The starting design was a 78-residue minibinder of three helices, modelled against a DUF2935 domain-containing protein from Bacillus taeanensis. It sat with its first and third helices on the target.

Target sequence: MWMEEISKRVSAWEEHAFWLEILENHAHYIHAHLSSSETKWIQTAKQYIEAFSRMRRQLQMVNSSLPFKSKKMISFAQESYPVVFGYYRFEGHLQHLIIQNLVSLNLSPTYLNGTLSENAEYLRILSFAMYGKAPPEL

Starting binder: QDEEDEVEKIFEQLDEAIDYLKSRFGSGDEELVEEALEFAQDLLEELLEAEKKDPDNQFVYSDAARILEYYIRVALRN

Predicted starting complex, target first:
């Protein structure tokens, strides 16, 4: 059953929709696990949640059938890249701080290894999409 | 300690399934491809069941399950 749904091609629109939701979920989870005393990091996490939410709303206004090579999808990828890169660095910085006991964040570095790898995959996809290309096949 | 071990196990199983899918789809052997898909599908079912039974790790299971679904979809696109 789910195999039939999965056999449909993953479009440019679907790539962005999936990965932006993943990243927004990561930002929400960080926000939820920061101690209330970490006011600066809480504010930063909220800013990324809002940025990803805004990007997802913008995506909802885009024709989901547009190809990777369309000007609209290229522009969307180009605008998304710096935000996603900034988030990747933010999450990496938080992991470093957890390891050094410099932040009150109730998440393991092991969990963040996983989510950083996932964030990096979207960056890889964006590096092709910015030039109108689908990511390489498996 | 048990919670950290469980998180590590989940990501290890996820990485294994993704690598299995990648290696088999590159092989050109349809039987090996089907084996990788069956492995990934079985793991996905395990993650969804574990999410229901272990609410303390629900977010980790749900994240892993969604990533696995994505890779299955990408593999089938080819």
């Amino acid at each position: 059953m789910w195999m039939e749904e999965i056999s449909k091609r993953v479009s440019a629109w679907e790539e962005h929709a999936f990965w932006l939701e993943i990243l927004e979920n990561h930002a929400h989870y960080i926000h939820a696990h920061l101690s209330s005393s970490e006011t600066k990091w809480i504010q930063t996490a909220k800013q990324y949640i809002e940025a990803f939410s805004r990007m997802r709303r913008q995506l909802q206004m885009v024709n989901s059938s547009l190809p990777f090579k369309s000007k609209k999808m290229i522009s969307f990828a180009q605008e998304s890249y710096p935000v996603v890169f900034g988030y990747y660095r933010f999450e990496g910085h938080l992991q470093h701080l957890i390891i050094q006991n410099l932040v009150s964040l109730n998440l393991s570095p092991t969990y963040l290894n996983g989510t950083l790898s996932e964030n990096a995959e979207y960056l890889r996809i964006l590096s092709f999409a910015m030039y109108g290309k689908a990511p390489p096949e498996l | 300690q048990d919670e950290e071990d469980e998180v590590e196990k989940i990501f290890e199983q996820l990485d294994e399934a993704i690598d299995y899918l990648k290696s088999r789809f590159g092989s050109g052997d349809e039987e090996l491809v089907e084996e990788a898909l069956e492995f990934a599908q079985d793991l996905l079912e395990e993650l969804l069941e574990a999410e229901k039974k272990d609410p303390d790790n629900q977010f980790v299971y749900s994240d892993a399950a969604r990533i696995l679904e994505y890779y299955i979809r990408v593999a089938l696109r080819n």

Helix 3 made most of the contacts. Its F59 lay against target N25, Y29 and Y111, its I67 met target F18, W19 and E118, and its D63 and Y70 hydrogen-bonded to target H26 and E15, respectively. Helix 1 ran alongside, from target Y111 to L138. All structures and binding effects described here were computed, and none was measured in a lab. Each design was compared with its parent, the best design up to that point.

## Design 1: L14Y/R77K

Binder L14, in helix 1, only grazed target E118, while R77, near the end of helix 3, rested on target R9 and V10. With both replaced, the design was predicted to bind far worse, and the model could not place it reliably. A bulky tyrosine may have crowded the interface, or lysine may have been a poor substitute for arginine's broad, flat tip.

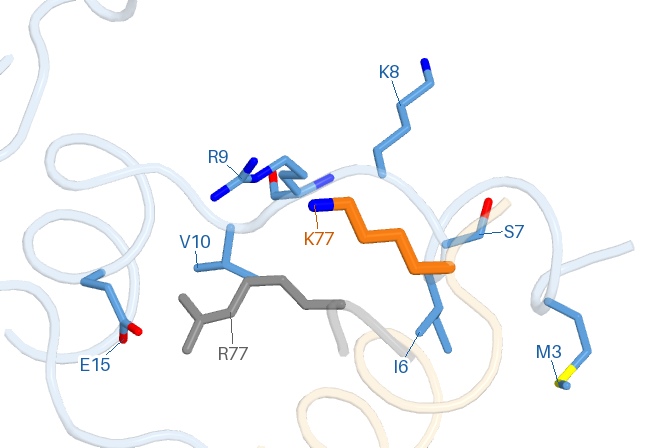
R77K laid onto the parent's pose near target R9 and V10, with the old side chain gray, the new one orange and target residues blue. Here and below, any dashes link polar atoms that lie close in one sampled model; the discussion ignores those that don't recur across predictions.

## Design 2: F59I/R73Y

These edits replaced the binder's ring against target N25, Y29 and Y111, along with an arginine that had no regular partner on the target. Predicted binding was sharply reduced. No dependable arrangement emerged, so it is only an inference that branched isoleucine fitted the two tyrosines less well than a flat ring.

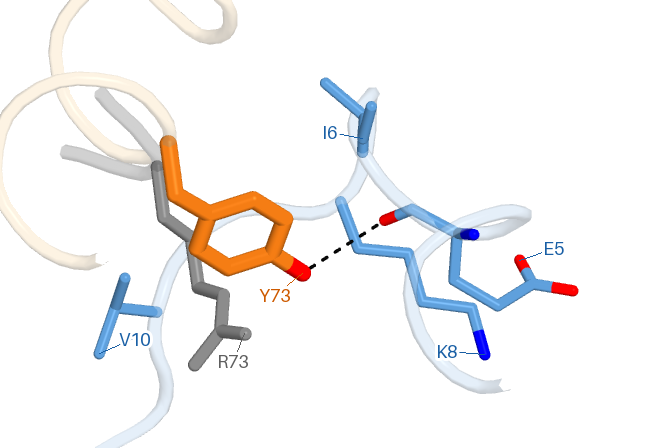
R73Y with target E5, I6, K8 and V10.

## Design 3: I67V/I72T

Two binder isoleucines became smaller: I67, which touched target F18, W19 and E118, and I72, which touched target W2. The result was expected to be a much weaker binder, and its position was uncertain. Both edits removed nonpolar surface beside aromatic residues, so either could have been responsible.

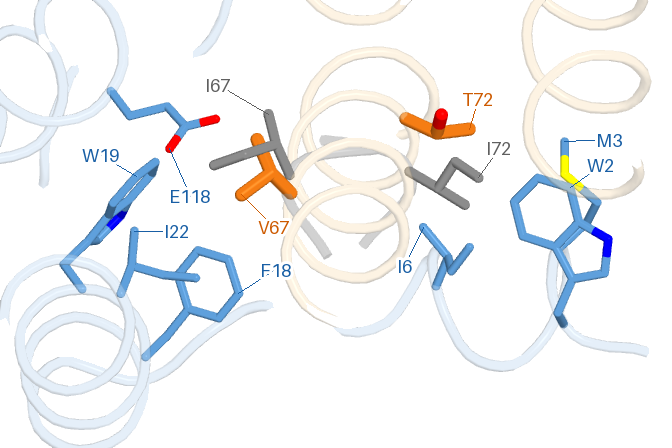
I67V/I72T among target W2, F18, W19 and E118.

## Design 4: A40G/I67V

The same trim beside target F18 and W19 came with an edit to binder A40, a helix 2 residue outside the interface. By the model, this design was far less likely to bind. Its contacts could not be read with confidence. Valine may have left a gap, though flexible glycine could also have destabilized helix 2.

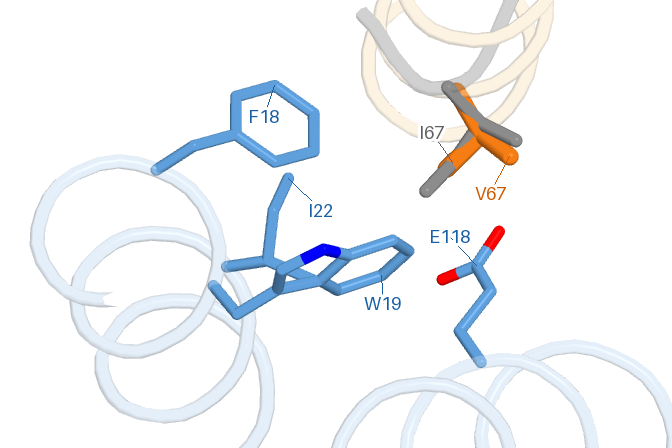
I67V beside target F18, W19, I22 and E118.

## Design 5: L37V/F59L

Binder L37 brushed target M3 from helix 2, and F59 met target N25, Y29 and Y111. Editing the pair was predicted to diminish binding greatly, and no trustworthy complex resulted. Leucine kept position 59 greasy but gave up the ring, while valine suits helices less well than leucine. Either may have mattered.

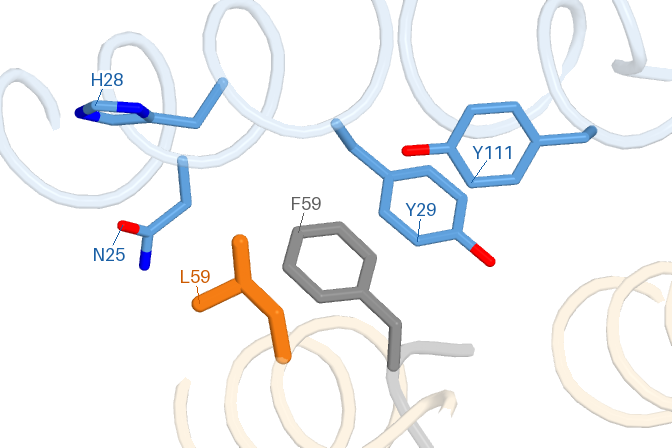
F59L near target N25, Y29 and Y111.

## Design 6: F59L/R77W

This design changed both ends of the binder's third helix, F59 by target Y29 and Y111 and R77 by target R9 and V10. It was predicted to bind worse, so the starting design remained the parent. The loss was smaller than in design 5, which shared F59L, but with the placement again unsettled, no contacts explained the difference.

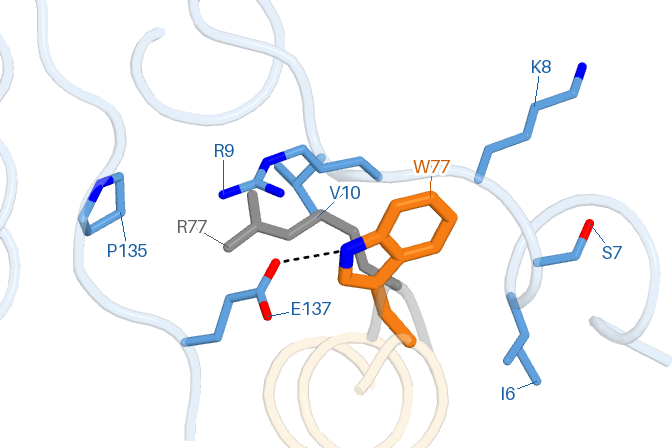
R77W beside target K8, R9, V10 and E137.

## Design 7: F39I/R66K

Binder F39, in helix 2, had no lasting contact with the target. R66, in helix 3, leaned on target E21 and I22 and formed a salt bridge with E21. Predicted binding was improved, and this design became the parent.

K66 kept the salt bridge and the I22 contact, I39 stayed out of the interface, and binder F25 picked up target E137. Lysine may have supplied the charge in a better-fitting shape, or I39 may have adjusted the binder's own packing.

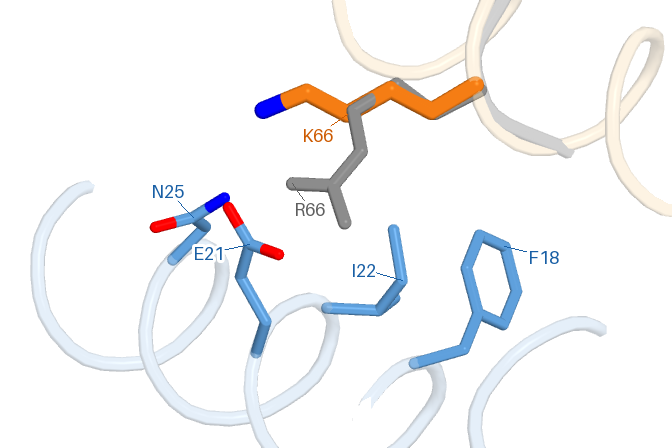
R66K with target F18, E21, I22 and N25.

## Design 8: F59D/I67V

Aspartate replaced the binder's ring at target N25, Y29 and Y111, and valine replaced I67, now touching target F18, W19, I22 and E118. The design was expected to be a far weaker binder, and the model found no convincing fit. Burying a charge between tyrosines is plausibly costly, but I67V had also accompanied two earlier large losses.

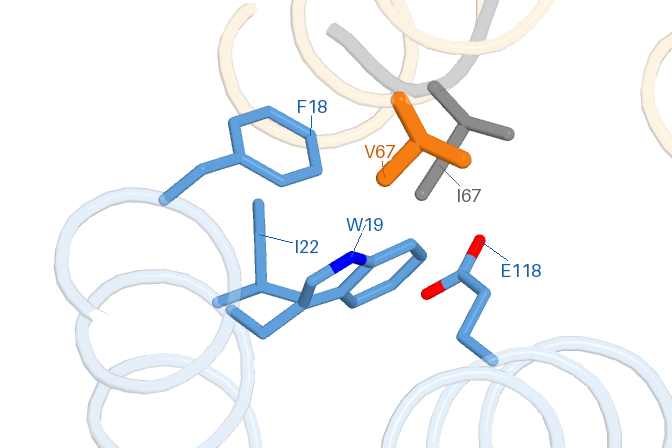
I67V facing target F18, W19, I22 and E118.

## Design 9: K22R/F59Y

Binder K22 reached from helix 1 to target L138, while F59 occupied its site by target Y29 and Y111. Both edits were chemically conservative. Together they were predicted to diminish binding severely, leaving the binder's position in doubt. The site may lack room for tyrosine's hydroxyl, although the larger arginine could equally be the cause.

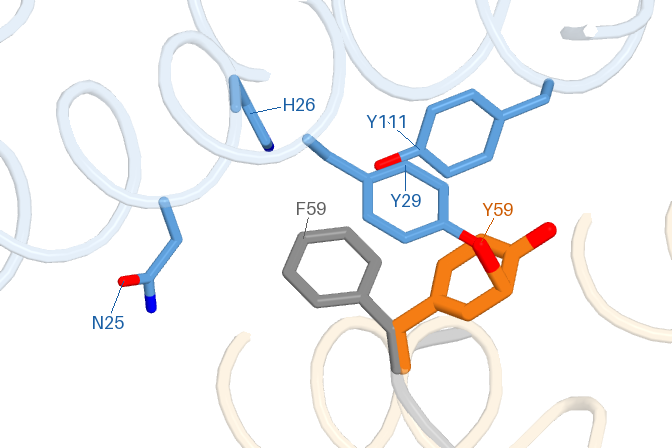
F59Y among target N25, H26, Y29 and Y111.

## Design 10: Y70H/N78S

Binder Y70 hydrogen-bonded to target E15 and pressed against E15, F18 and W19, and the terminal N78 touched target E137. The edited design was more likely to bind, by the model, and both edits were carried forward.

H70 preserved the E15 bond and the F18 contact, S78 let go of the target, and binder V74 gained target V10. The smaller polar ring may have let helix 3 settle closer, though its effect could not be separated from that of N78S.

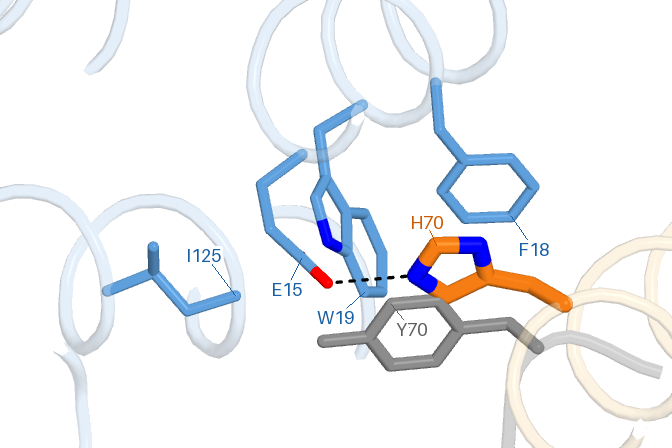
Y70H beside target E15, F18 and W19.

## Design 11: F25R

Binder F25, late in helix 1, lay against E137 in the target's C-terminal tail. This single edit was predicted to boost binding greatly, giving a new parent.

R25 hydrogen-bonded to the backbone of target P136, E137 and L138 and lay along the last two. A loop exposes carbonyl oxygens that arginine can bond to and phenylalanine cannot, which probably outweighed the nearby positive charge of target R9. Binder R77 also gained a bond to the backbone of target E5.

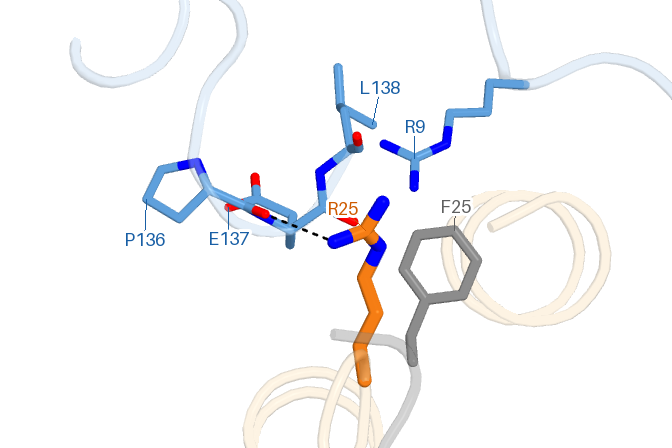
F25R with target R9, P136, E137 and L138.

## Design 12: D63L

In helix 3, binder D63 hydrogen-bonded to target H26 but sat near the like charge of target E118. With leucine there, the design was predicted to bind far worse and could no longer be placed with confidence. The edit removed both the repulsion and the ability to bond to H26, suggesting that the polar contact was worth much more than the repulsion cost.

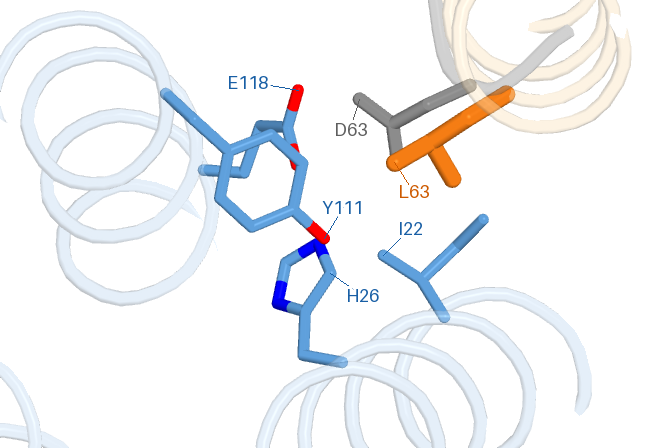
D63L near target I22, H26, Y111 and E118.

## Design 13: D15F/V60M

Binder D15, in helix 1, had no consistent target partner, and V60, in helix 3, touched target Y111. This design was expected to be a stronger binder and took over as the parent.

F15 settled against target S117 and E118, and M60 stayed on Y111. Binder F11 and V74 gained contact with target Y111 and E137, respectively, while R25 lost its P136 bond and its packing against L138. Trading an acid for a ring near E118 plausibly added contact and eased repulsion, but methionine may have contributed too.

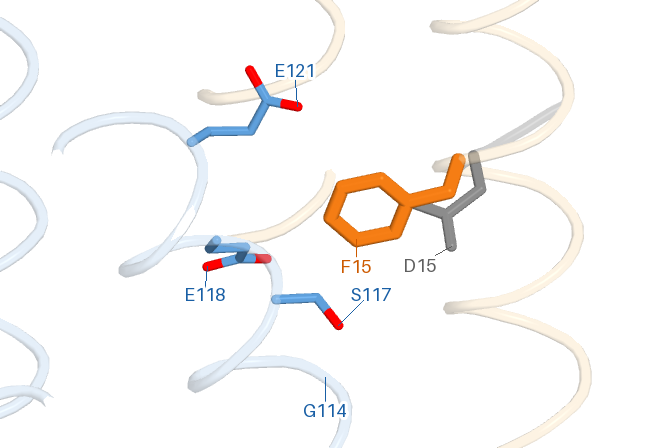
D15F with target G114, S117, E118 and E121.

## Design 14: K66V

In this parent, binder K66 touched target I22 and no longer showed its salt bridge to E21. Valine reduced predicted binding and was not kept. V66 met target F18 instead of I22. A short, branched residue probably lacked the reach of lysine or arginine, and losing a positive charge near E21 may also have hurt.

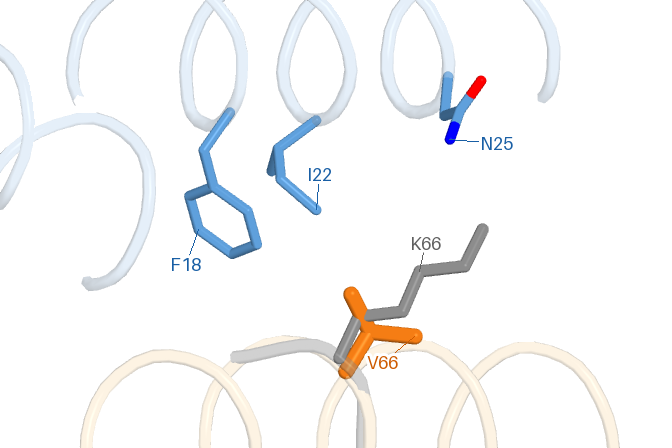
K66V beside target F18, I22 and N25.

## Design 15: F59D/A64E

Two acids entered the binder's third helix, replacing F59, by now against target N25, H26, Y29 and Y111, and A64, which made no stable contact. By the model, the design was much less likely to bind.

D59 kept only target Y29, adding a backbone hydrogen bond, and E64 landed near the negative charge of target E118. The binder shifted: its E4 and V7 lost their hold around target T110 and Y111, while its E8 bonded to target S108 and T110. Lost aromatic packing and new repulsion were both likely contributors.

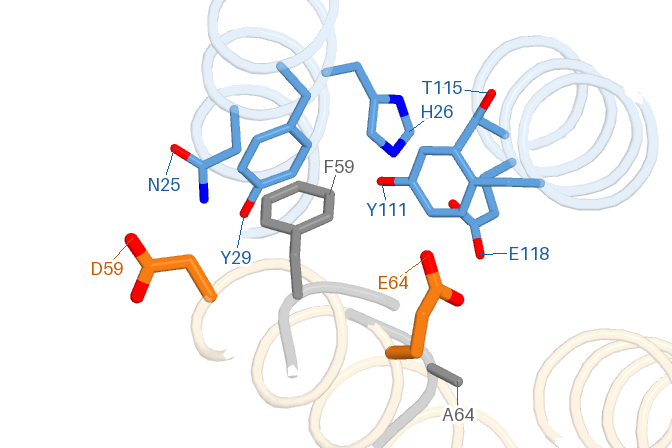
F59D/A64E with target H26, Y29, Y111 and E118.

## Design 16: E12K/F59D

The binder's ring at target N25, H26, Y29 and Y111 again became aspartate, alongside a charge reversal at E12, a helix 1 residue off the interface. Predicted binding was greatly reduced, and the parent stood.

K12 found no partner, and D59 touched only target Y29. Farther along, binder V74 lost target E137 and R77 lost its bond to the backbone of target R9. The missing ring was the likelier cause, since every design that replaced F59 fared worse, though none changed it alone.

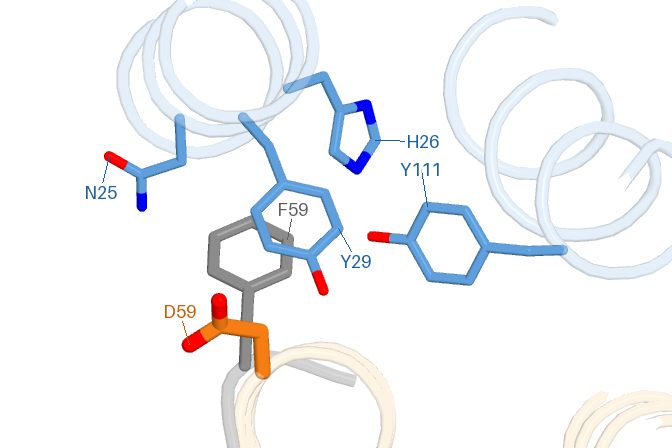
F59D among target N25, H26, Y29 and Y111.

## What the predictions favor

The best overall was design 13, which carried D15F/F25R/F39I/V60M/R66K/Y70H/N78S. It was predicted to bind far better than the start, with a confidently modelled interface.

Final binder: QDEEDEVEKIFEQLFEAIDYLKSRRGSGDEELVEEALEIAQDLLEELLEAEKKDPDNQFMYSDAAKILEHYIRVALRS

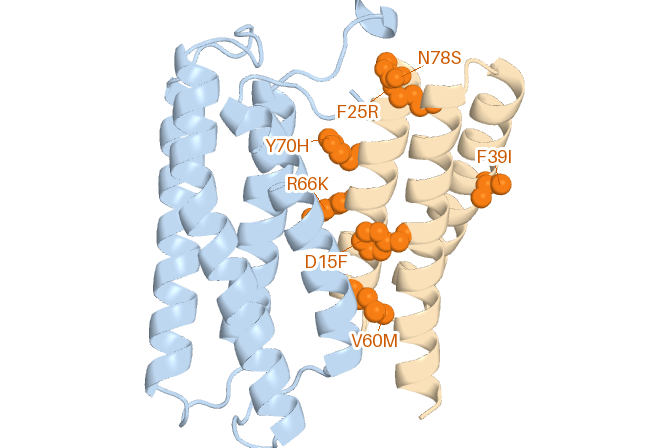
The final complex, with the target pale blue, the binder pale orange and side chains that differ from the start as orange spheres.

The predictions favor a nonpolar face on helix 3, with phenylalanine at binder position 59 against target Y29 and Y111, and isoleucine at 67 against target F18, W19 and I22. Both preferences rest on paired edits. Binder V7, F11, F15 and M60 extend that face along the target helix from T110 to E118, and V74 covers target V10 and the tail.

Among polar contacts, single edits give the firmest support to arginine at 25 for the backbone of the target's tail, aspartate at 63 for target H26, and a long, positive side chain at 66 beside target I22. The final model also pairs binder H70 with target E15, binder K22 and Y71 with target E121, and binder R77 with target E14 and the loop from K8 to V10.

The predictions argue against replacing binder F59, even with tyrosine, against shortening 66 or 67, and against adding acids beside target Y29 or E118. They also disfavor trading binder D63's hydrogen bond for a greasy side chain, even with a like charge nearby.